# Substitutions in a nanobody against a cupin domain protein

The starting design is a 125-residue nanobody (VHH) with no reliably modelled position on its target, an (S)-ureidoglycine aminohydrolase cupin domain-containing protein from Hyphomicrobiales. None of these binders was made or tested; all structures and binding effects are predictions.

Target sequence: MTGIVRIDTSPLDRVADPIDPAKVLAGAPVTGTRPATEDDARGFYTGVWESAPGTWSVDYAEDELCVILVGRLRLTSEAGHAEEFSAGQSFVIPRGFRGTWETIEPVRKIYAILTA

Starting nanobody: QVQLQESGGGLVQPGGSLRLSCAASGLTRLNRVEGWFRQAPGKEREFVAMISWSGVKTDYADSVKGRFTISRDNGKNTVYLQMDSLKPEDTAVYYCAAGYFYFQGGRLQYAYDSWGQGTQVTVSS

Computed backbone of the complex, before any changes:
């Protein structure tokens, strides 16, 4: 199927997917996802993601563009360099990034992920 | 409510074939996957095969790769497991499962939260 894919940025109906307990550092974070693009063959995925507060370790195997619509988060690298982002800000997490993600205030973001 | 109904199990001789079907209803997730798992007597349930909603992404346990084929017919909301070259060690109750994928910490993850009642496959001479 080809065509323009609209991304529905409205709040998710369900935000209840747990983080692997072995990776959780604080809180009881849960997430939710509404996919828009699911191109398994090309490794390209877009959609909307939400997260409740909490902190967990991350180890990125893919590049991810994040466009923050609501909330506040902090990314901290293994070296201890921390950056905070909030609504209206955007960033790219490059593959190979290792560190922590902290959702400080409930987050909603648009994502674009390249796995190839 | 998601409901999954397996069919097609039975008794077959070694080297034979069976085709399992899983009819699904109530699937409402946009990020859907379906799969097959099996549990032999005295063993833990183990992964057999999975397929994404688009049908493009499939994966298999090493023990069945090359012998089993998962497929789907979205017009019938049905997932199939074609099992060829069956061996006695394939004897198990086979479960259809439905779930979702998500990205967490930069990794693609799968979770299966709905299960069928199971169908017995017995491979015996």
């Amino acid at each position: 199927m080809t065509g323009i894919v609209r991304i529905d940025t409205s709040p998710l109906d369900r935000v209840a997917d747990p983080i692997d307990p072995a990776k959780v550092l604080a809180g009881a974070p849960v997430t939710g996802t509404r996919p828009a693009t699911e191109d398994d063959a090309r490794g390209f995925y877009t959609g909307v993601w939400e997260s409740a507060p909490g902190t967990w370790s991350v180890d990125y195997a893919e590049d991810e563009l994040c466009v923050i619509l609501v909330g506040r988060l902090r990314l901290t690298s293994e070296a201890g360099h921390a950056e905070e982002f909030s609504a209206g800000q955007s960033f790219v997490i490059p593959r190979g990034f290792r560190g922590t993600w902290e959702t400080i205030e409930p987050v909603r973001k648009i994502y674009a992920i390249l796995t190839a | 409510q998601v409901q999954l109904q397996e069919s097609g199990g039975g008794l077959v001789q070694p080297g034979g074939s069976l085709r399992l079907s899983c009819a699904a209803s109530g699937l409402t997730r946009l990020n859907r996957v379906e799969g097959w798992f099996r549990q032999a007597p005295g063993k833990e349930r183990e992964f057999v095969a999975m397929i994404s909603w688009s049908g493009v992404k499939t994966d298999y346990a090493d023990s069945v790769k090359g012998r089993f084929t998962i497929s789907r017919d979205n017009g019938k909301n049905t997932v199939y497991l074609q099992m060829d070259s069956l061996k006695p060690e394939d004897t198990a109750v086979y479960y259809c499962a439905a779930g979702y994928f998500y990205f967490q910490g930069g990794r693609l993850q799968y979770a299966y939260d709905s299960w069928g009642q199971g169908t017995q496959v017995t491979v015996s001479s």

Numbering runs sequentially along each chain, without an antibody numbering scheme. Each mutant alters the binding loops (CDR1, CDR2 or CDR3) of the running best, initially the starting design, and is compared with it.

## R29N

Is R29N predicted to weaken binding?

Result: Yes, it is. The substitution trades a long, positive side chain in CDR1 for a short, neutral amide. Neither version settles reliably on the target, so contacts cannot explain the decline. The binder keeps Arg29.

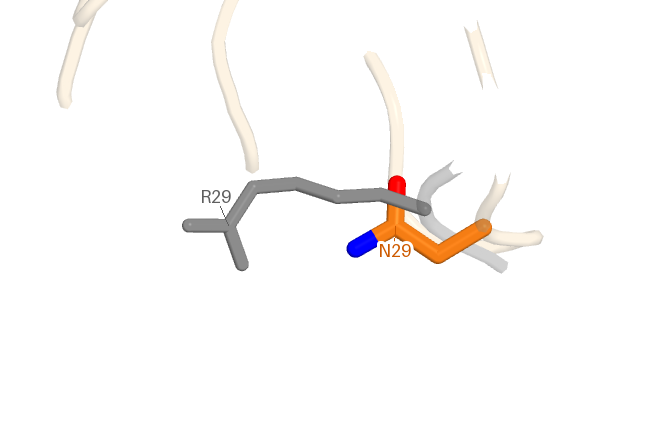
R29N, with the old binder laid onto the new pose, the old side chain gray and the new one orange; target residues, blue in other close-ups, are too distant to appear. Only one of the repeated predictions is pictured each time, with dashes for its possible hydrogen bonds; the description keeps to bonds found in a majority of the models.

## G106K

Can G106K be regarded as beneficial for predicted engagement of the target?

Result: No, it is detrimental. A flexible CDR3 glycine becomes a long, positive lysine, but the binder's placement stays too uncertain to suggest a cause. The starting design remains the running best.

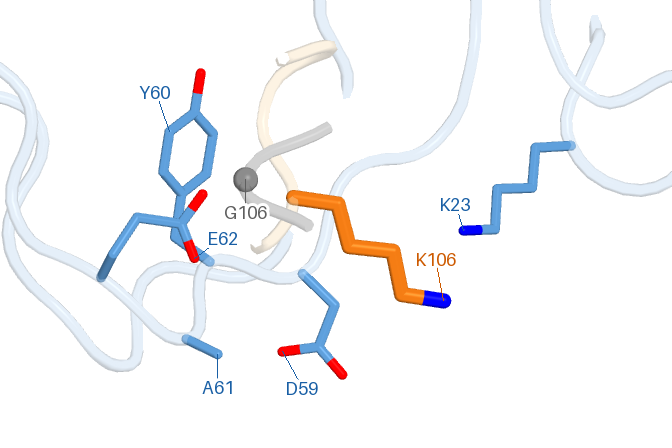
G106K with target Lys23, Asp59, Tyr60, Ala61 and Glu62.

## S54F

Tighter or looser binding after S54F?

Result: Looser, in the prediction. An aromatic ring replaces a small hydroxyl side chain in CDR2. Again there is no dependable interface to interpret, and the binder keeps Ser54.

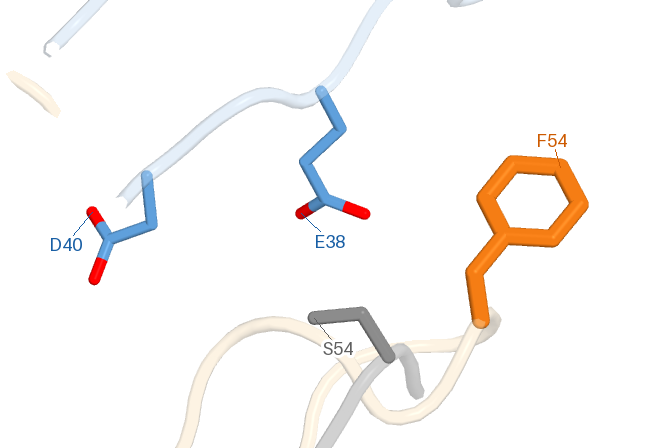
S54F with target Glu38 and Asp40.

## K57I+G106Y

Is this binder improved by K57I+G106Y?

Result: It appears so; predicted binding strengthens. The nanobody now takes a defined position. Its Ile57, in CDR2, rests against target Glu38 and Asp40. Its Tyr106, in CDR3, lies against target Lys23, Ser57, Val58 and Asp59, and hydrogen-bonds to both the backbone and side chain of that serine.

Tyrosine plausibly suits this patch by offering a broad ring together with a polar group, though the gain cannot be assigned to either substitution alone. Both enter the running best.

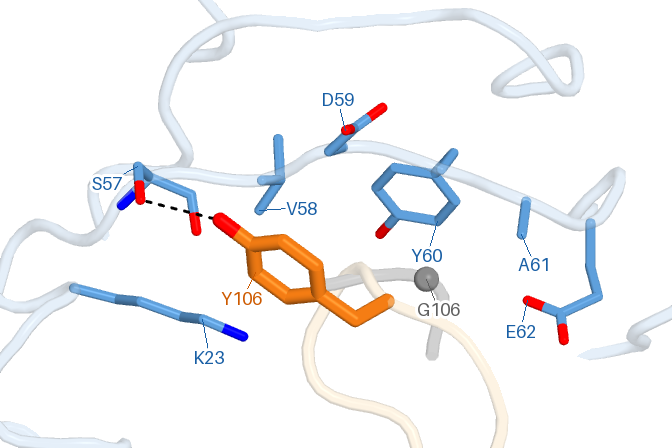
G106Y with target Lys23 and Ser57 through Glu62.

## S52L+S54Q

Does S52L+S54Q weaken modelled binding?

Result: Yes, it does. Both CDR2 serines hydrogen-bond to target Glu38 in the running best, whereas the mutant cannot be placed reliably. Glutamine can still make such a bond and a leucine side chain cannot, which casts suspicion on S52L without isolating it. Both serines stay.

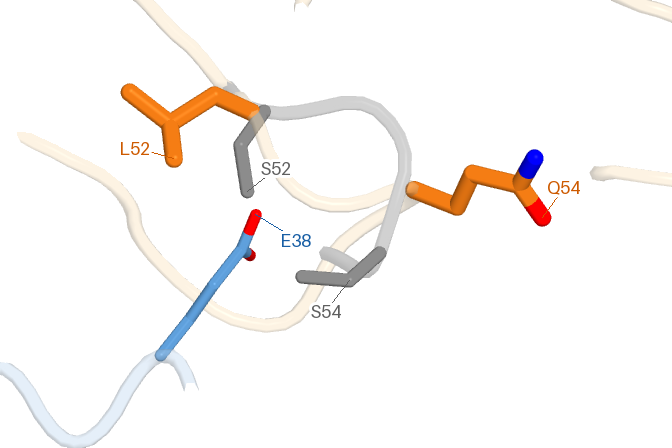
S52L+S54Q laid onto the earlier design's pose, with target Glu38.

## S54Q

Taken alone, can S54Q be considered beneficial for engaging the target?

Result: No, it is predicted to be inconsequential. Binder Gln54 preserves the hydrogen bond to target Glu38, leans on that residue and also bonds to the backbone of target Pro35 and Ala36. Perhaps the cost of ordering a longer side chain cancels the added contacts. The running best keeps Ser54.

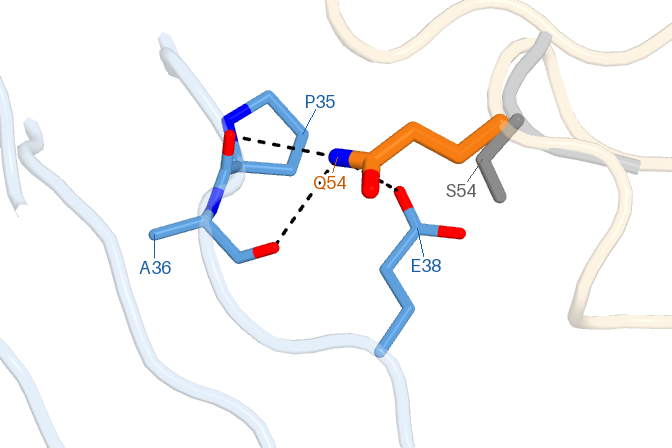
S54Q with target Pro35, Ala36 and Glu38.

## Y106F+R107L

Is binding tighter or looser after Y106F+R107L?

Result: Much looser, as computed. Binder Tyr106 loses its hydroxyl, a likely partner for target Ser57, while binder Arg107, which lies against target Ala61, becomes hydrophobic. The mutant has no well-defined placement. Lost hydrogen bonding could be responsible, but the two effects cannot be separated, and neither substitution is kept.

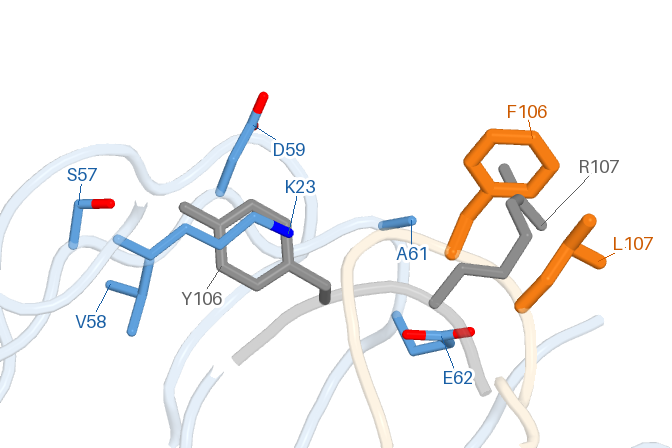
Y106F+R107L laid onto the earlier design's pose, with target residues including Lys23, Ser57 and Ala61.

## L30F+I57L

Does L30F+I57L improve this binder?

Result: It appears not; predicted binding worsens greatly. In the running best, binder Leu30 touches target Arg34, and binder Ile57 touches target Glu38 and Asp40. The mutant no longer docks convincingly. Both positions remain hydrophobic, so size or branching probably matters at one or both. The pair is dropped.

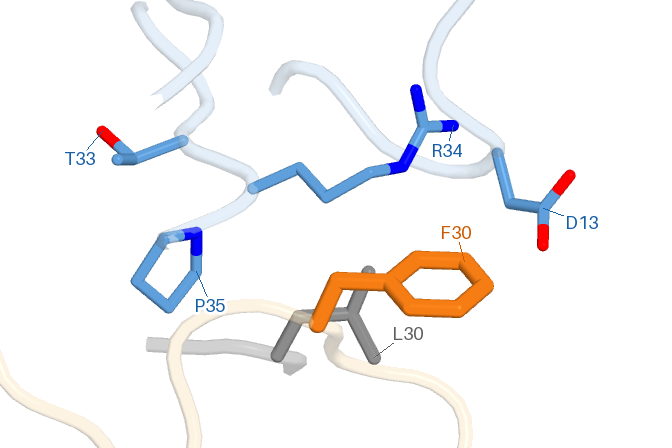
L30F with target Asp13, Thr33, Arg34 and Pro35.

## Y106K

Is Y106K expected to weaken binding?

Result: Yes, it is. The binder gives up the ring that lies across target Lys23 and Ser57 through Asp59, and its position becomes uncertain. Lysine has now fared worse than both glycine and tyrosine here, suggesting that a nearby acid such as target Asp59 is not enough to favor a positive charge. Binder Tyr106 stays.

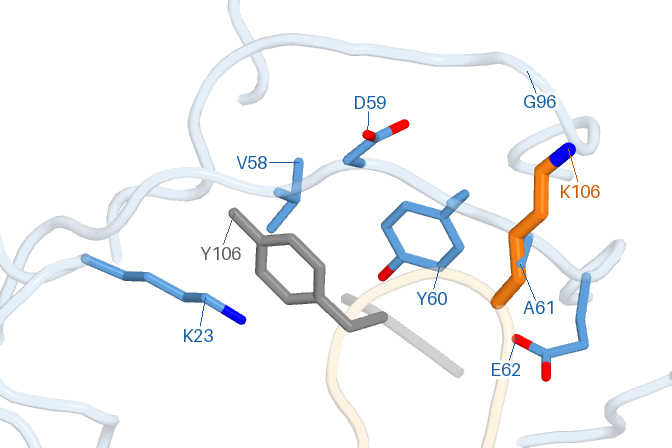
Y106K laid onto the earlier design's pose, with target residues including Lys23, Val58 and Asp59.

## N31F

Can N31F be counted as beneficial for modelled engagement?

Result: No, it is strongly detrimental. Binder Asn31, in CDR1, hydrogen-bonds to target Asp17 and fits against target Thr33 and Pro35. A phenylalanine side chain cannot make that bond and may be too bulky, which could explain why the mutant finds no clear position. Asn31 is retained.

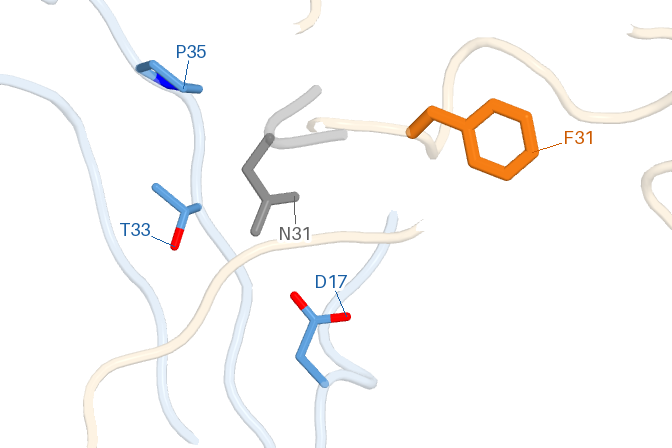
N31F laid onto the earlier design's pose, with target Asp17, Thr33 and Pro35.

## R107G

Tighter or looser binding after R107G?

Result: Much tighter, by prediction. Binder Arg107 rests on target Ala61, whereas Gly107 only grazes target Glu62, so the benefit probably arises elsewhere. The nanobody shifts, and its Ser52 and Ser54 gain hydrogen bonds to target Asp40. Binder Arg29 loses a salt bridge to target Asp17 but also escapes the like charge of target Arg14.

Glycine may let CDR3 bend in a way that seats the other loops better. R107G joins the running best.

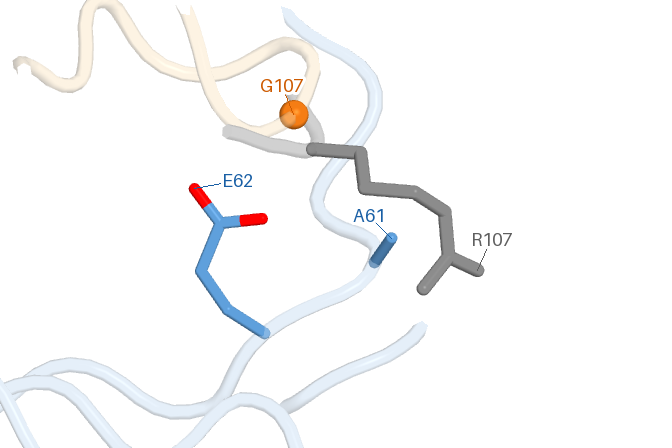
R107G with target Ala61 and Glu62.

## S52L

Is this binder improved by S52L alone?

Result: It appears not; modelled binding worsens. Binder Ser52 touches and hydrogen-bonds to target Asp40. With leucine, the nanobody sits differently and the residue merely brushes target Thr115. Both mutants containing Leu52 lose ground, consistent with a need for a small hydrogen-bond donor beside the target's acids. Ser52 stays.

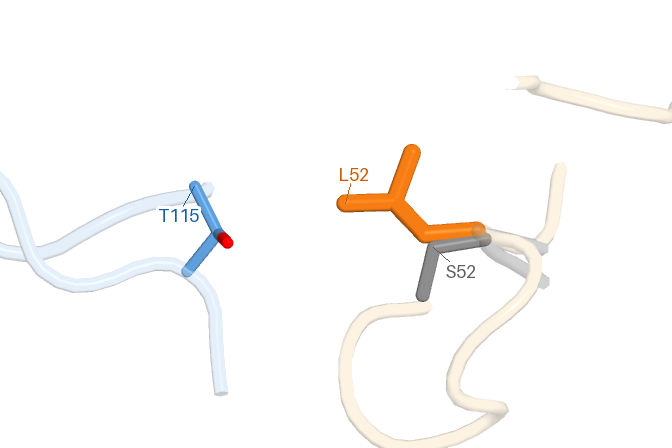
S52L, with the old binder laid onto the new pose and target Thr115 drawn.

## L108R

Does L108R weaken binding?

Result: No, it is predicted to strengthen it. Binder Leu108, in CDR3, lies against target Tyr45. Arg108 keeps that contact and adds a hydrogen bond, presumably because arginine combines a hydrocarbon stem with a polar tip.

Packing also adjusts elsewhere: target Asp40 exchanges binder Ser52 and Phe101 for Ser54 and Val56, binder Val56 leaves target Ala41, and binder Tyr100 settles against target Asp17. L108R is carried forward.

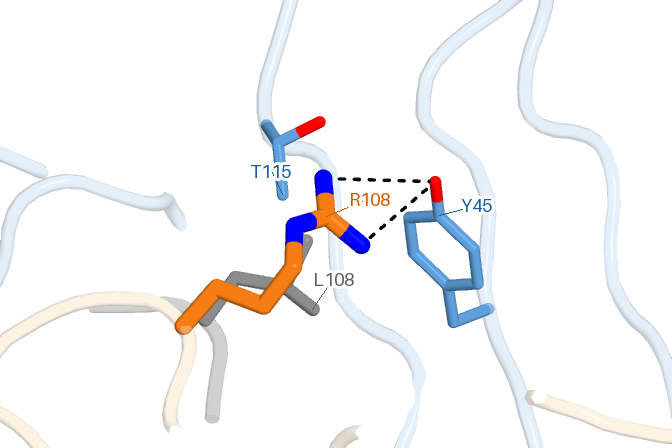
L108R with target Tyr45 and Thr115.

## Y102L+F103L

Can Y102L+F103L be regarded as beneficial for computed engagement?

Result: No, it is highly detrimental. Binder Tyr102 rests on target Asp17, while binder Phe103 contacts target Tyr45, Glu62, Ile113 and Thr115. With both CDR3 rings gone, no reliable placement emerges. Leucines may cover this surface too poorly, although the pair does not reveal each one's share. Both rings stay.

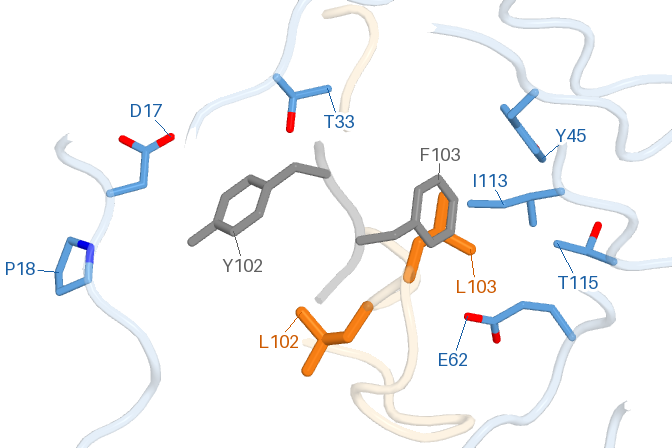
Y102L+F103L with target residues including Asp17, Tyr45, Glu62 and Ile113.

## R32K+Y100D

Is binding tighter or looser with R32K+Y100D?

Result: Far looser, in the model. Binder Lys32, in CDR1, gains a salt bridge to target Glu38, which Arg32 hardly reaches. However, binder Tyr100, in CDR3, hydrogen-bonds to target Arg14 and Asp17, while Asp100 makes no lasting contact. CDR1 also loses packing on target Pro35 and a backbone hydrogen bond to target Glu38.

Aspartate is shorter and may be repelled by target Asp17, but neither substitution is isolated. Both are discarded.

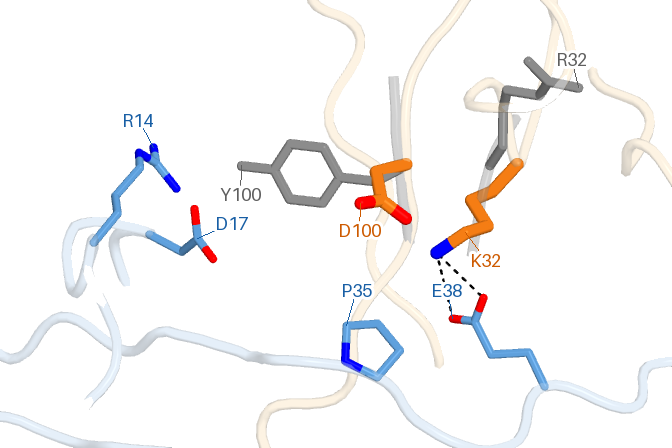
R32K+Y100D with target Arg14, Asp17, Pro35 and Glu38.

## F103L

Does F103L alone improve this binder?

Result: It appears not; predicted binding worsens sharply. Binder Leu103 keeps the backbone hydrogen bond to target Trp49 and still touches target Ile113, but loses target Tyr45, Glu62 and Thr115. Hydrophobicity alone therefore seems insufficient: the breadth of the ring probably lets it span these residues. Phe103 is retained.

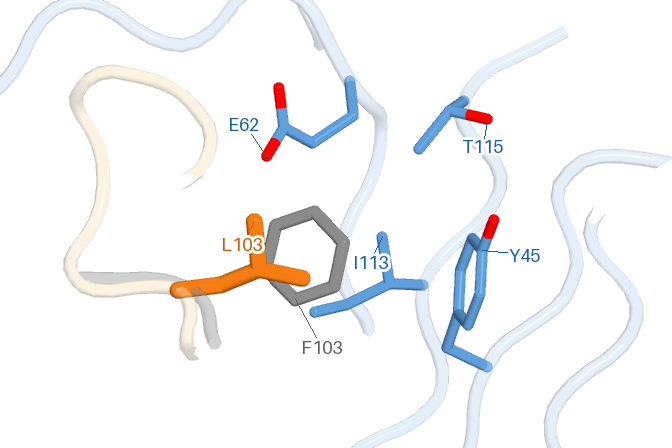
F103L with target Tyr45, Glu62, Ile113 and Thr115.

## F103I+G105I

Does F103I+G105I weaken predicted binding?

Result: Yes, greatly. The binder loses its Phe103 ring along with Gly105, whose backbone hydrogen-bonds to that of target Asp59, and can no longer be placed with confidence. Ring loss may suffice, as F103L suggests, and a branched residue at 105 could also distort the loop. Neither substitution is kept.

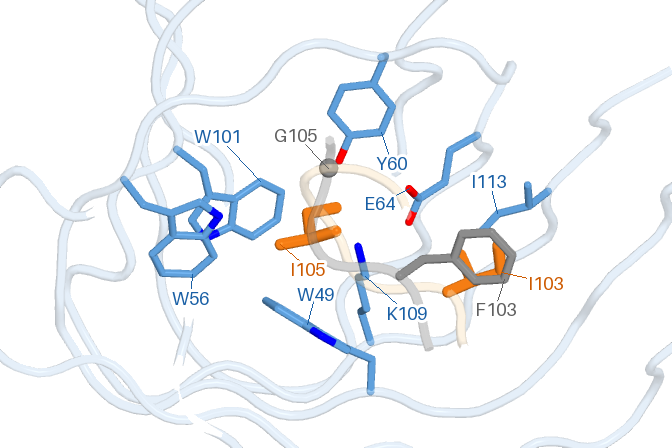
F103I+G105I with target residues including Trp49, Trp56, Tyr60 and Ile113.

## K57I+G106Y+R107G+L108R

The overall best design carries these four substitutions. It has a confidently modelled interface and is predicted to bind far better than the start.

Final nanobody: QVQLQESGGGLVQPGGSLRLSCAASGLTRLNRVEGWFRQAPGKEREFVAMISWSGVITDYADSVKGRFTISRDNGKNTVYLQMDSLKPEDTAVYYCAAGYFYFQGYGRQYAYDSWGQGTQVTVSS

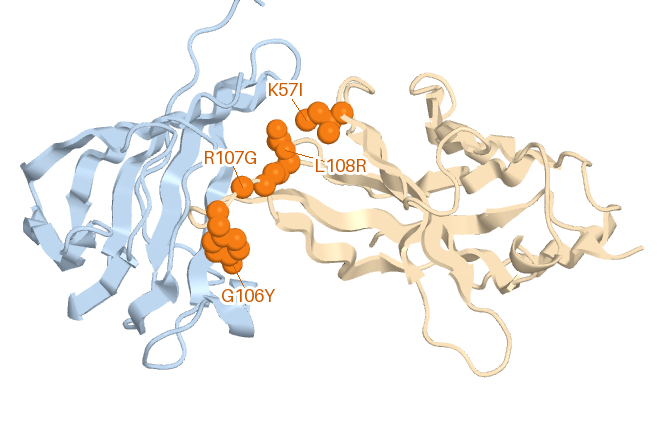
The final complex, with the target pale blue, the binder pale orange and side chains that differ from the start as orange spheres.

## What this target wants from a binder

The predictions favor an interface led by an aromatic CDR3. The clearest case is binder Phe103, spanning target Tyr45, Glu62, Ile113 and Thr115. Binder Tyr100 hydrogen-bonds to target Arg14 and Asp17. Binder Tyr106, in the final pose, lies against target Ile19, Asp20, Lys23 and Trp56. Around these rings, the binder's Gln104 and Gly105 supply hydrogen bonds, glycine is strongly preferred to arginine at 107, and arginine at 108 both touches and bonds to target Tyr45.

In CDR2, the models favor hydrogen-bond donors at 52 and 54, with both serines and Ile57 gathered around target Asp40. In CDR1, they favor keeping Leu30 and the compact, polar Asn31 beside target Pro35.

The predictions argue against leucine at binder positions 52 or 103, phenylalanine at 31 or 54, lysine at 106 and asparagine at 29. They also caution against judging a substitution by its own contacts alone: added hydrogen bonds can leave predicted binding unchanged, while removing a side chain can improve it greatly.